Designing a minibinder against a TusA-related sulfurtransferase

The target is a TusA-related sulfurtransferase from Paucidesulfovibrio.

Target sequence: MSQEPTPIDVRHVVCNLTPTILAHLDQADKEPGTRVIFQIRQGIQLEMGSAFGTLEGWTLEMASQIGHDVLCFTRQKARRDVPDLNLLDY

Starting binder: MSSKDLYKEEDFKNPKQFRIFQAFLRLYRRSLEQSGLEERELSEEEIQEKAMMNFQYLIRWLEKKNA

Modelled complex:
């Protein structure tokens, strides 16, 4: 049952994009290497990278495809056994 | 008419948060443009408030991890 998730189409989402993305990240399995993939509208990669590119525990990669762009979040392995106490700069 | 900035850099915890808010502002404007809603009579204030809502959601999400 462990399969790469089907890309989540959020091209139709306008006002609730952030809650939609973060809810899917919250629901995802937190095992290192887990991928959560979104289909987004073309032309917003810079904005998406600025907004979501620094989420702790996830590496964001973006790609262009025909008719849409893609965000791929990959779950990172924890570097140390410490909580996220250093997010105070957010 | 003059652009009204509802939220200034000093309103944010640090410059990084301000830049993230600006990214949501650009994102919302681009999303409205692409969806065909940019011709509705949305005020600049409404656009900025929508961006702030998205930013606050992210901040609350991050704070949940520190509680």
């Amino acid at each position: 049952m462990s399969q790469e998730p089907t890309p989540i189409d959020v091209r139709h989402v306008v006002c609730n994009l952030t809650p939609t993305i973060l809810a899917h990240l919250d629901q995802a399995d937190k095992e290192p290497g887990t991928r959560v993939i979104f289909q987004i509208r073309q032309g917003i990669q810079l904005e998406m990278g600025s907004a979501f590119g620094t989420l702790e525990g996830w590496t964001l990669e973006m790609a262009s495809q025909i008719g849409h762009d893609v965000l791929c979040f990959t779950r990172q392995k924890a570097r140390r056994d410490v909580p996220d106490l250093n997010l105070l700069d957010y | 008419m003059s652009s009204k900035d509802l939220y200034k850099e000093e309103d944010f915890k640090n410059p990084k948060q301000f830049r993230i808010f600006q990214a949501f502002l650009r994102l919302y404007r681009r999303s409205l443009e692409q969806s065909g809603l940019e011709e509705r009579e949305l005020s600049e204030e409404e656009i900025q408030e929508k961006a702030m809502m998205n930013f606050q959601y992210l901040i609350r999400w991050l704070e949940k991890k520190n509680a």

All structures and binding outcomes here come from computer predictions, and none is measured.

1. Q17N/I20E/Y28W changes three residues in the binder's first helix. Their original contacts are unknown, since the starting design has no reliable placement on the target. Computationally, the mutant binds less well than this parent. It has no reliable placement either, so contacts can't explain the drop.

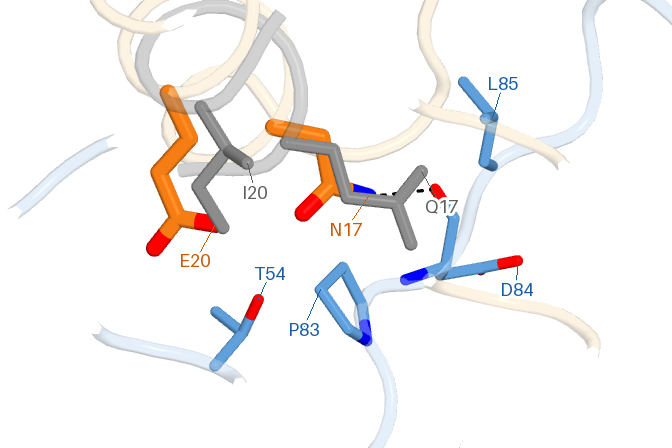
Q17N/I20E near target Thr54, Pro83, Asp84 and Leu85, with old side chains gray, new ones orange and target residues blue. These views use one predicted model apiece and draw its polar contacts as dashes; the text counts only contacts that most of the models share.

2. Y28Q/S31I/W61Y edits both helices, again with no known contacts to start from. In predicted binding, the advantage goes to the mutant, which becomes the parent. It takes up a defined position: Gln28 hydrogen-bonds to the backbone of target Val14, Ile31 lies against target Val14 and Arg41, and Tyr61 meets target Leu22 and Asp26. Anchoring both helices probably helps, though no single swap can take the credit.

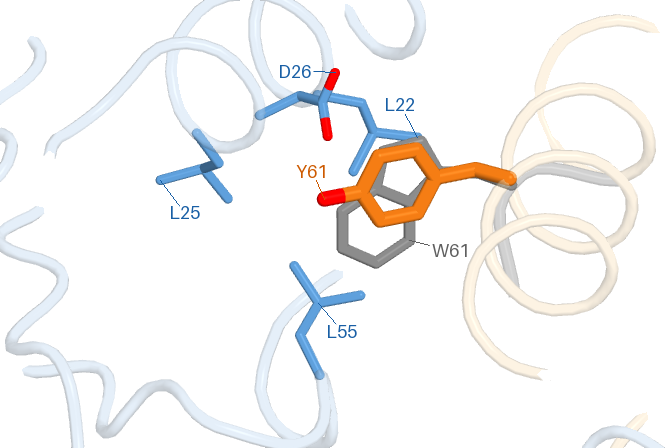
W61Y with target Leu22, Leu25, Asp26 and Leu55.

3. K16A/R30H/I31M replaces Lys16, which touches target Leu87, and Ile31, which rests on target Val14 and Arg41. It also replaces Arg30, which hydrogen-bonds to the target's Gly43 backbone and salt-bridges its Glu47. With these swaps, binding is expected to go down. The placement becomes uncertain, perhaps because histidine, shorter and mostly uncharged, is a poor partner for Glu47.

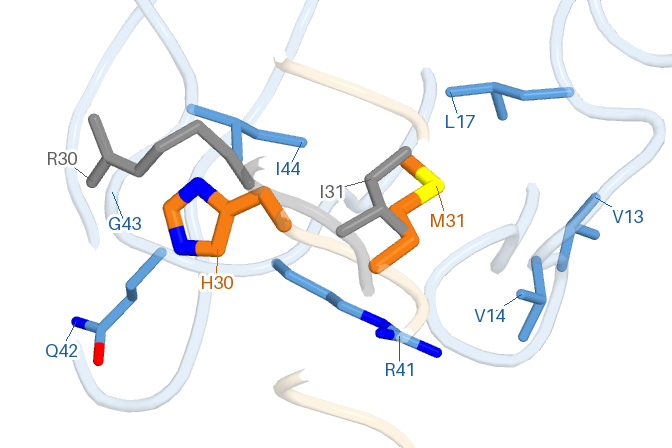
R30H/I31M with target Val14, Arg41, Gly43 and Ile44.

4. K50F puts an aromatic ring in place of a second-helix lysine that touches target Cys15. In a word, the prediction is neutral, so the parent stays. Phe50 keeps that contact, while binder Asn14 loses a hydrogen bond to the target's Asn86 backbone. Cys15 seems as content with a ring as with lysine's carbon chain.

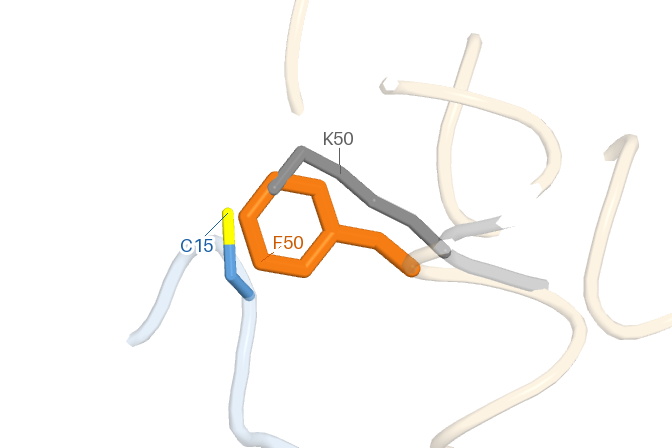
K50F beside target Cys15.

5. L27A/R30K/M53S trims Leu27, which contacts target Ile44, Glu47 and Met48, and shortens Arg30, the partner of target Gly43 and Glu47. Met53 has no consistent contact. In the model, the mutant appears better at binding, and it becomes the parent. Ala27 touches only Glu47, while Lys30 keeps both polar interactions and also lies against Ile44 and Glu47. Binder Ala23 and Arg26 now reach Glu47, and Ile31 reaches Ile44, although contacts with target Ser50 and Leu87 fall away. Smaller side chains may let the first helix settle closer here.

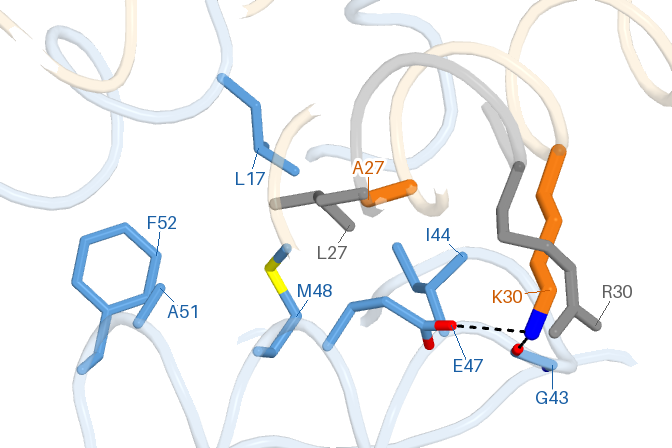
L27A/R30K with target Gly43, Ile44, Glu47 and Met48.

6. K16Y/L32I changes two peripheral residues: Lys16 grazes target Asp84, Asn86 and Leu87, and Leu32 grazes target Val14. The mutant is computed to bind comparably to the parent and isn't kept. Tyr16 hydrogen-bonds to target Thr54, and Ile32 still only brushes Val14. One new bond at the rim may just offset the light contacts it replaces.

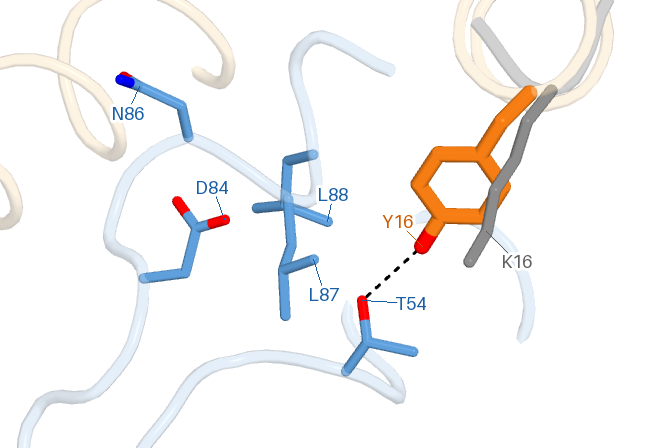
K16Y with target Thr54, Asp84, Asn86 and Leu87.

7. Q34E puts a charge on a side chain that lies against target Arg41 and hydrogen-bonds to the target's Gln42 backbone. Predicted binding against the parent is a tie, so Gln34 stays. Glu34 only skims both residues and forms no salt bridge. General attraction to Arg41 might make up for the lost hydrogen bond.

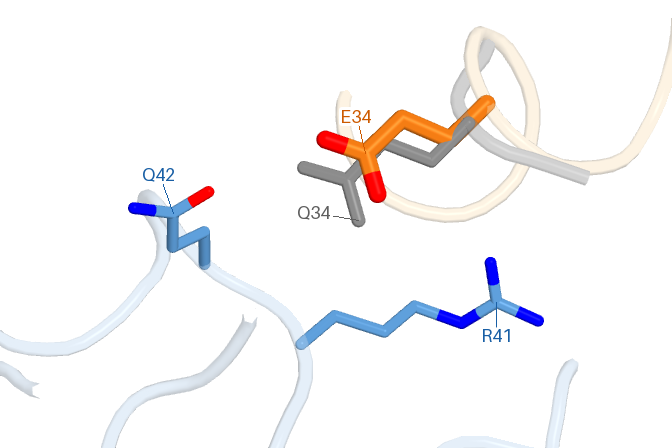
Q34E with target Arg41 and Gln42.

8. Y61M/K65Y replaces two second-helix partners of target Asp26. Tyr61 hydrogen-bonds to it and also covers target Leu22, while Lys65 forms a salt bridge. Apply both swaps and predicted binding falls sharply. The model no longer places the binder reliably. Methionine has no hydroxyl and tyrosine no positive charge, so Asp26 probably loses both interactions.

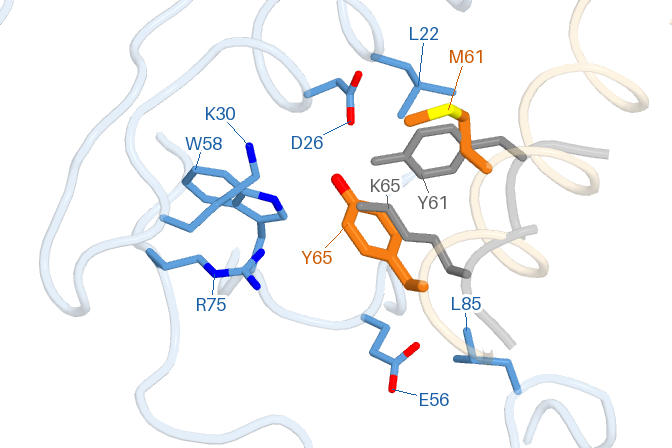
Y61M/K65Y with target Leu22, Asp26, Lys30 and Glu56.

9. K30I/L37A/Y57R removes Lys30 from target Gly43, Ile44 and Glu47, and Tyr57 from target Thr18, Pro19 and Leu22. Leu37, in a loop, has no regular partner. My summary of the prediction is "much worse". No dependable arrangement emerges. Isoleucine can't form the salt bridge, and arginine brings charge to a largely nonpolar patch, so either could be responsible.

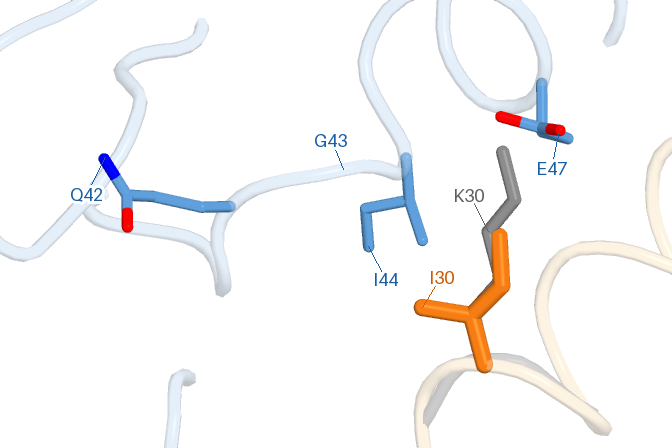
K30I with target Gln42, Gly43, Ile44 and Glu47.

10. M1G strips the side chain from the binder's first residue, which has no lasting contact with the target. The model has the mutant binding better, making it the parent. Gly1 has no lasting contact either, but binder Asn14 gains a hydrogen bond to the backbone of target Leu87, and Lys16 leans on that leucine. Any effect is indirect, and the contacts don't show how it arises.

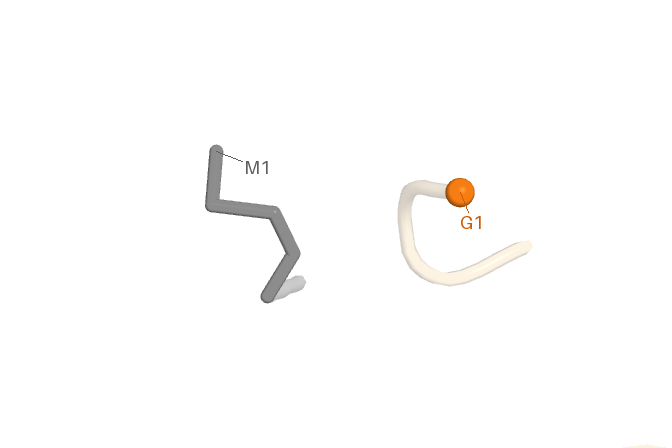
M1G, with no target residue near enough to draw.

11. L62I/K65E alters Leu62, which touches target Leu88, and reverses the charge of Lys65, the salt-bridge partner of target Asp26. Computationally, the mutant compares unfavorably with the parent. Ile62 touches target Tyr90 instead, Glu65 sits close to Asp26, and binder Asn14, Lys16 and Gln17 all let go of target Leu87. Repulsion between the two acids is the likeliest cause.

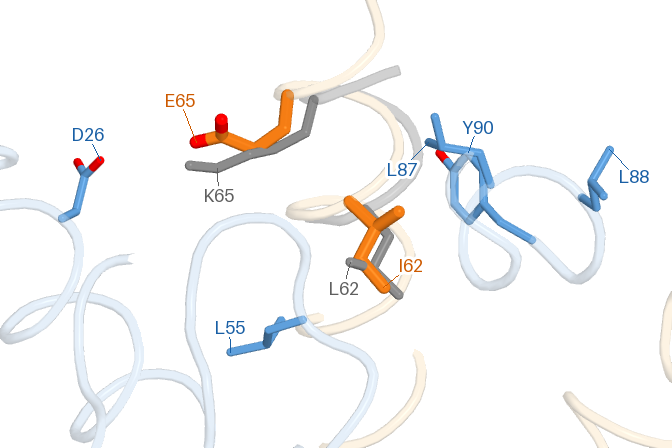
L62I/K65E with target Asp26, Leu55, Leu88 and Tyr90.

12. S3G/I31S changes Ser3, a loop residue without steady contacts, and Ile31, which nestles among target Val14, Arg41 and Ile44. The predicted advantage goes to the parent, by a wide margin. The mutant has no well-defined position. Small, polar serine probably leaves that greasy patch uncovered.

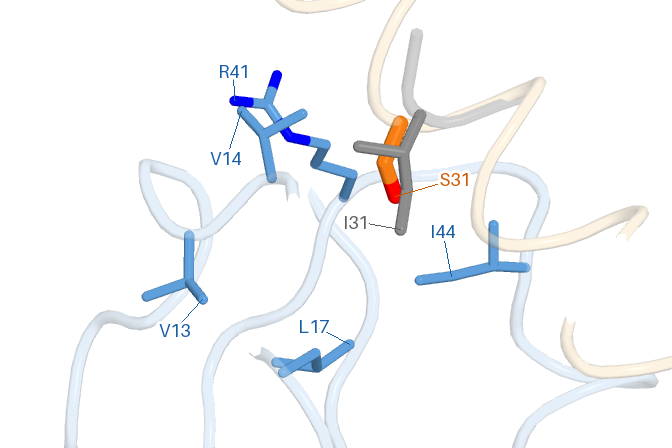
I31S with target Val14, Leu17, Arg41 and Ile44.

13. K16E reverses the charge of Lys16, which in this parent salt-bridges target Asp84 and touches target Asn86 and Leu87. With this swap, modelled binding goes down. Glu16 holds no consistent contact. Since the mutant with tyrosine here tied with its parent, the trouble may be an acid near Asp84 more than the absence of lysine.

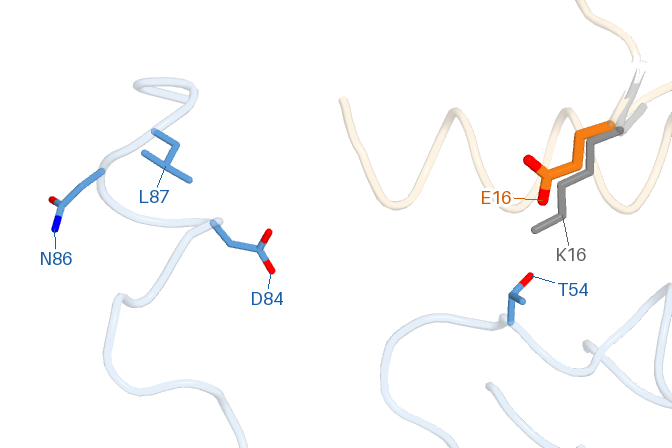
K16E with target Thr54, Asp84, Asn86 and Leu87.

14. K50L/N54L/Y61K runs along the second helix. Lys50 touches target Cys15, Asn54 hydrogen-bonds to the target's Cys15 and Thr18 backbone and Thr18 side chain, and Tyr61 engages target Leu22 and Asp26. The short version of the prediction is "far worse". The binder's position becomes unclear. Position 50 has already tolerated a hydrophobic residue, so I suspect the loss of Asn54's hydrogen bonds or Tyr61's ring.

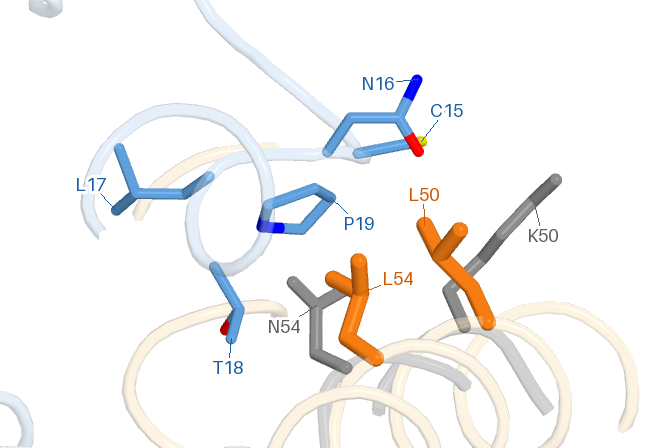
K50L/N54L with target Cys15, Asn16, Thr18 and Pro19.

15. K30Y/I31S/Y57W replaces Lys30 at target Gly43 and Glu47, Ile31 at target Val14, Arg41 and Ile44, and Tyr57 at target Thr18, Pro19 and Leu22. In the model, the mutant appears much worse at binding. It can't be placed with confidence. Losing both the charge at 30 and the nonpolar bulk at 31 could explain that, so it says little about tryptophan at 57.

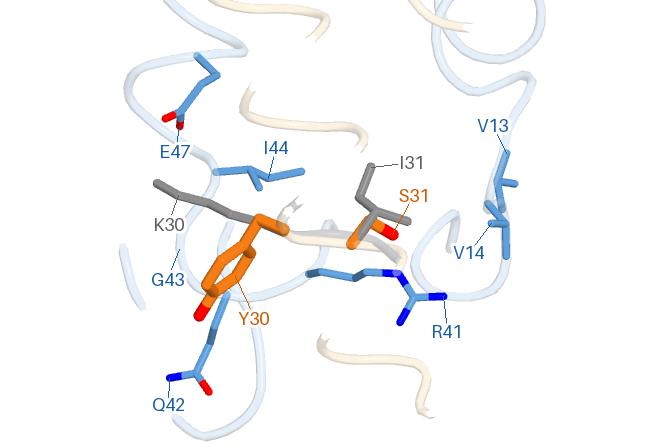
K30Y/I31S with target Val14, Arg41, Ile44 and Glu47.

16. K30E/I31L reverses the charge facing target Glu47 and reshapes the side chain on target Val14, Arg41 and Ile44. The computed binding is far poorer than the parent's. Leu31 keeps all of isoleucine's partners, but Glu30 retains only Ile44, losing the salt bridge and the hydrogen bond to target Gly43. The binder's contacts with target Leu87 go too. This points to the charge reversal, though the swaps aren't tested separately.

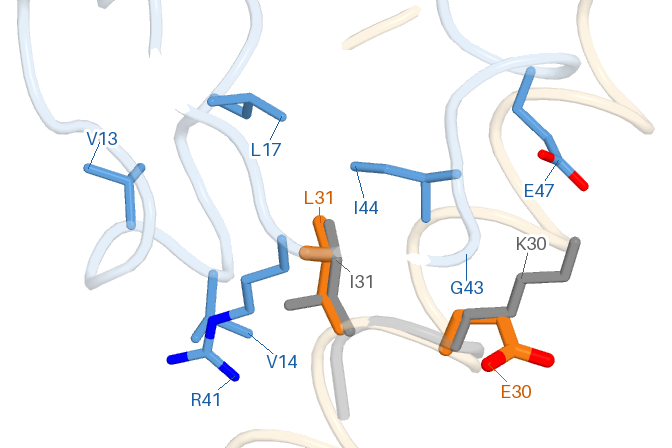
K30E/I31L with target Val14, Gly43, Ile44 and Glu47.

17. A23W/L32I/Y57M enlarges Ala23, which sits against target Glu47. It also changes Leu32, in light contact with target Val14, and Tyr57, on target Thr18, Pro19 and Leu22. In predicted binding, the parent wins by a long way. The mutant finds no convincing placement. L32I was part of an earlier tie, so crowding by Trp23 or loss of the ring at 57 seems more likely.

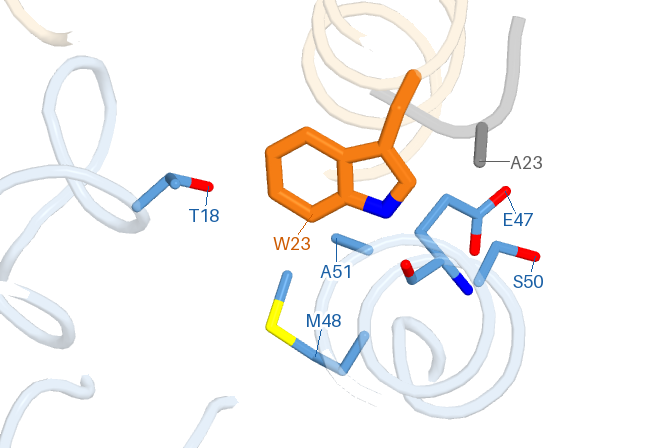
A23W with target Glu47, Met48, Ser50 and Ala51.

18. F24L/L62I shrinks Phe24, which contacts target Thr18, Ala51 and Phe52, and moves the branch point of Leu62, which touches target Leu88. With both swaps, binding is predicted to go up, and they are kept. Leu24 touches only Ala51, and Ile62 rests on target Leu55. Binder Asn14, Lys16 and Gln17 release target Leu87, so those contacts appear dispensable. A better fit against the target's helices may explain the gain, and the result supports K65E as the problem in mutant 11.

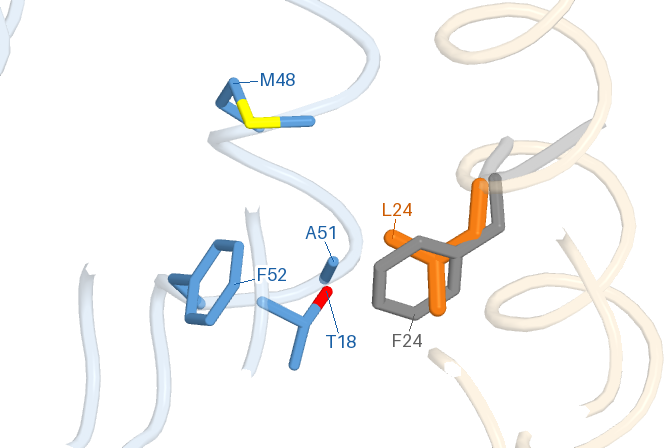
F24L with target Thr18, Met48, Ala51 and Phe52.

Mutant 18 is the best design overall, with a confidently modelled interface and far better predicted binding than the start. It carries M1G/F24L/L27A/Y28Q/R30K/I31M-free Ile31 (S31I), along with M53S/W61Y/L62I.

Final binder: GSSKDLYKEEDFKNPKQFRIFQALLRAQRKILEQSGLEERELSEEEIQEKAMSNFQYLIRYIEKKNA

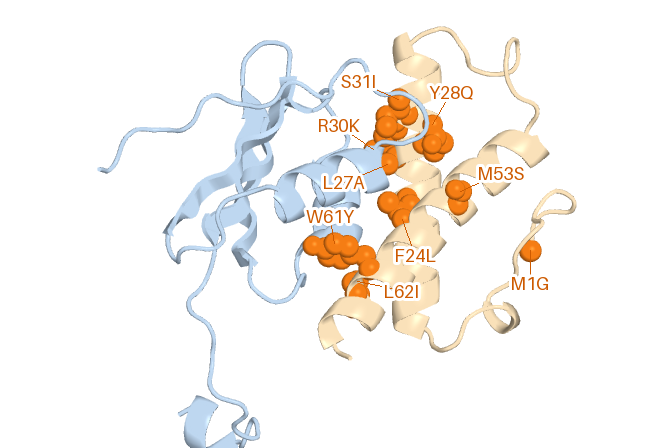
The final complex, with the target pale blue, the binder pale orange and side chains that differ from the start as orange spheres.

The predictions favor a binder that meets two target acids with positive charges. On the first helix, Lys30 and Arg26 pair with target Glu47. On the second, Lys65 pairs with target Asp26, helped by a hydrogen bond from Tyr61.

Between these anchors, they favor nonpolar side chains of the right size: small alanines at binder positions 23 and 27, Ile20 and Leu24 against target Ala51, and Ile31 on target Val14, Arg41 and Ile44. The second helix supplies Tyr57, Leu58 and Tyr61 around target Leu22, and Ile62 on target Leu55. Binder Gln28 and Asn54 add hydrogen bonds to the target backbone at Val14, Cys15 and Thr18. Positions 32, 34 and 50 look more forgiving.

The predictions argue against acids at binder positions 16, 30 and 65, serine at 31, a large residue at 23, and giving up Asn54 or the tyrosines at 57 and 61. Except for position 16, those warnings rest on combined swaps, so the individual blame is inferred.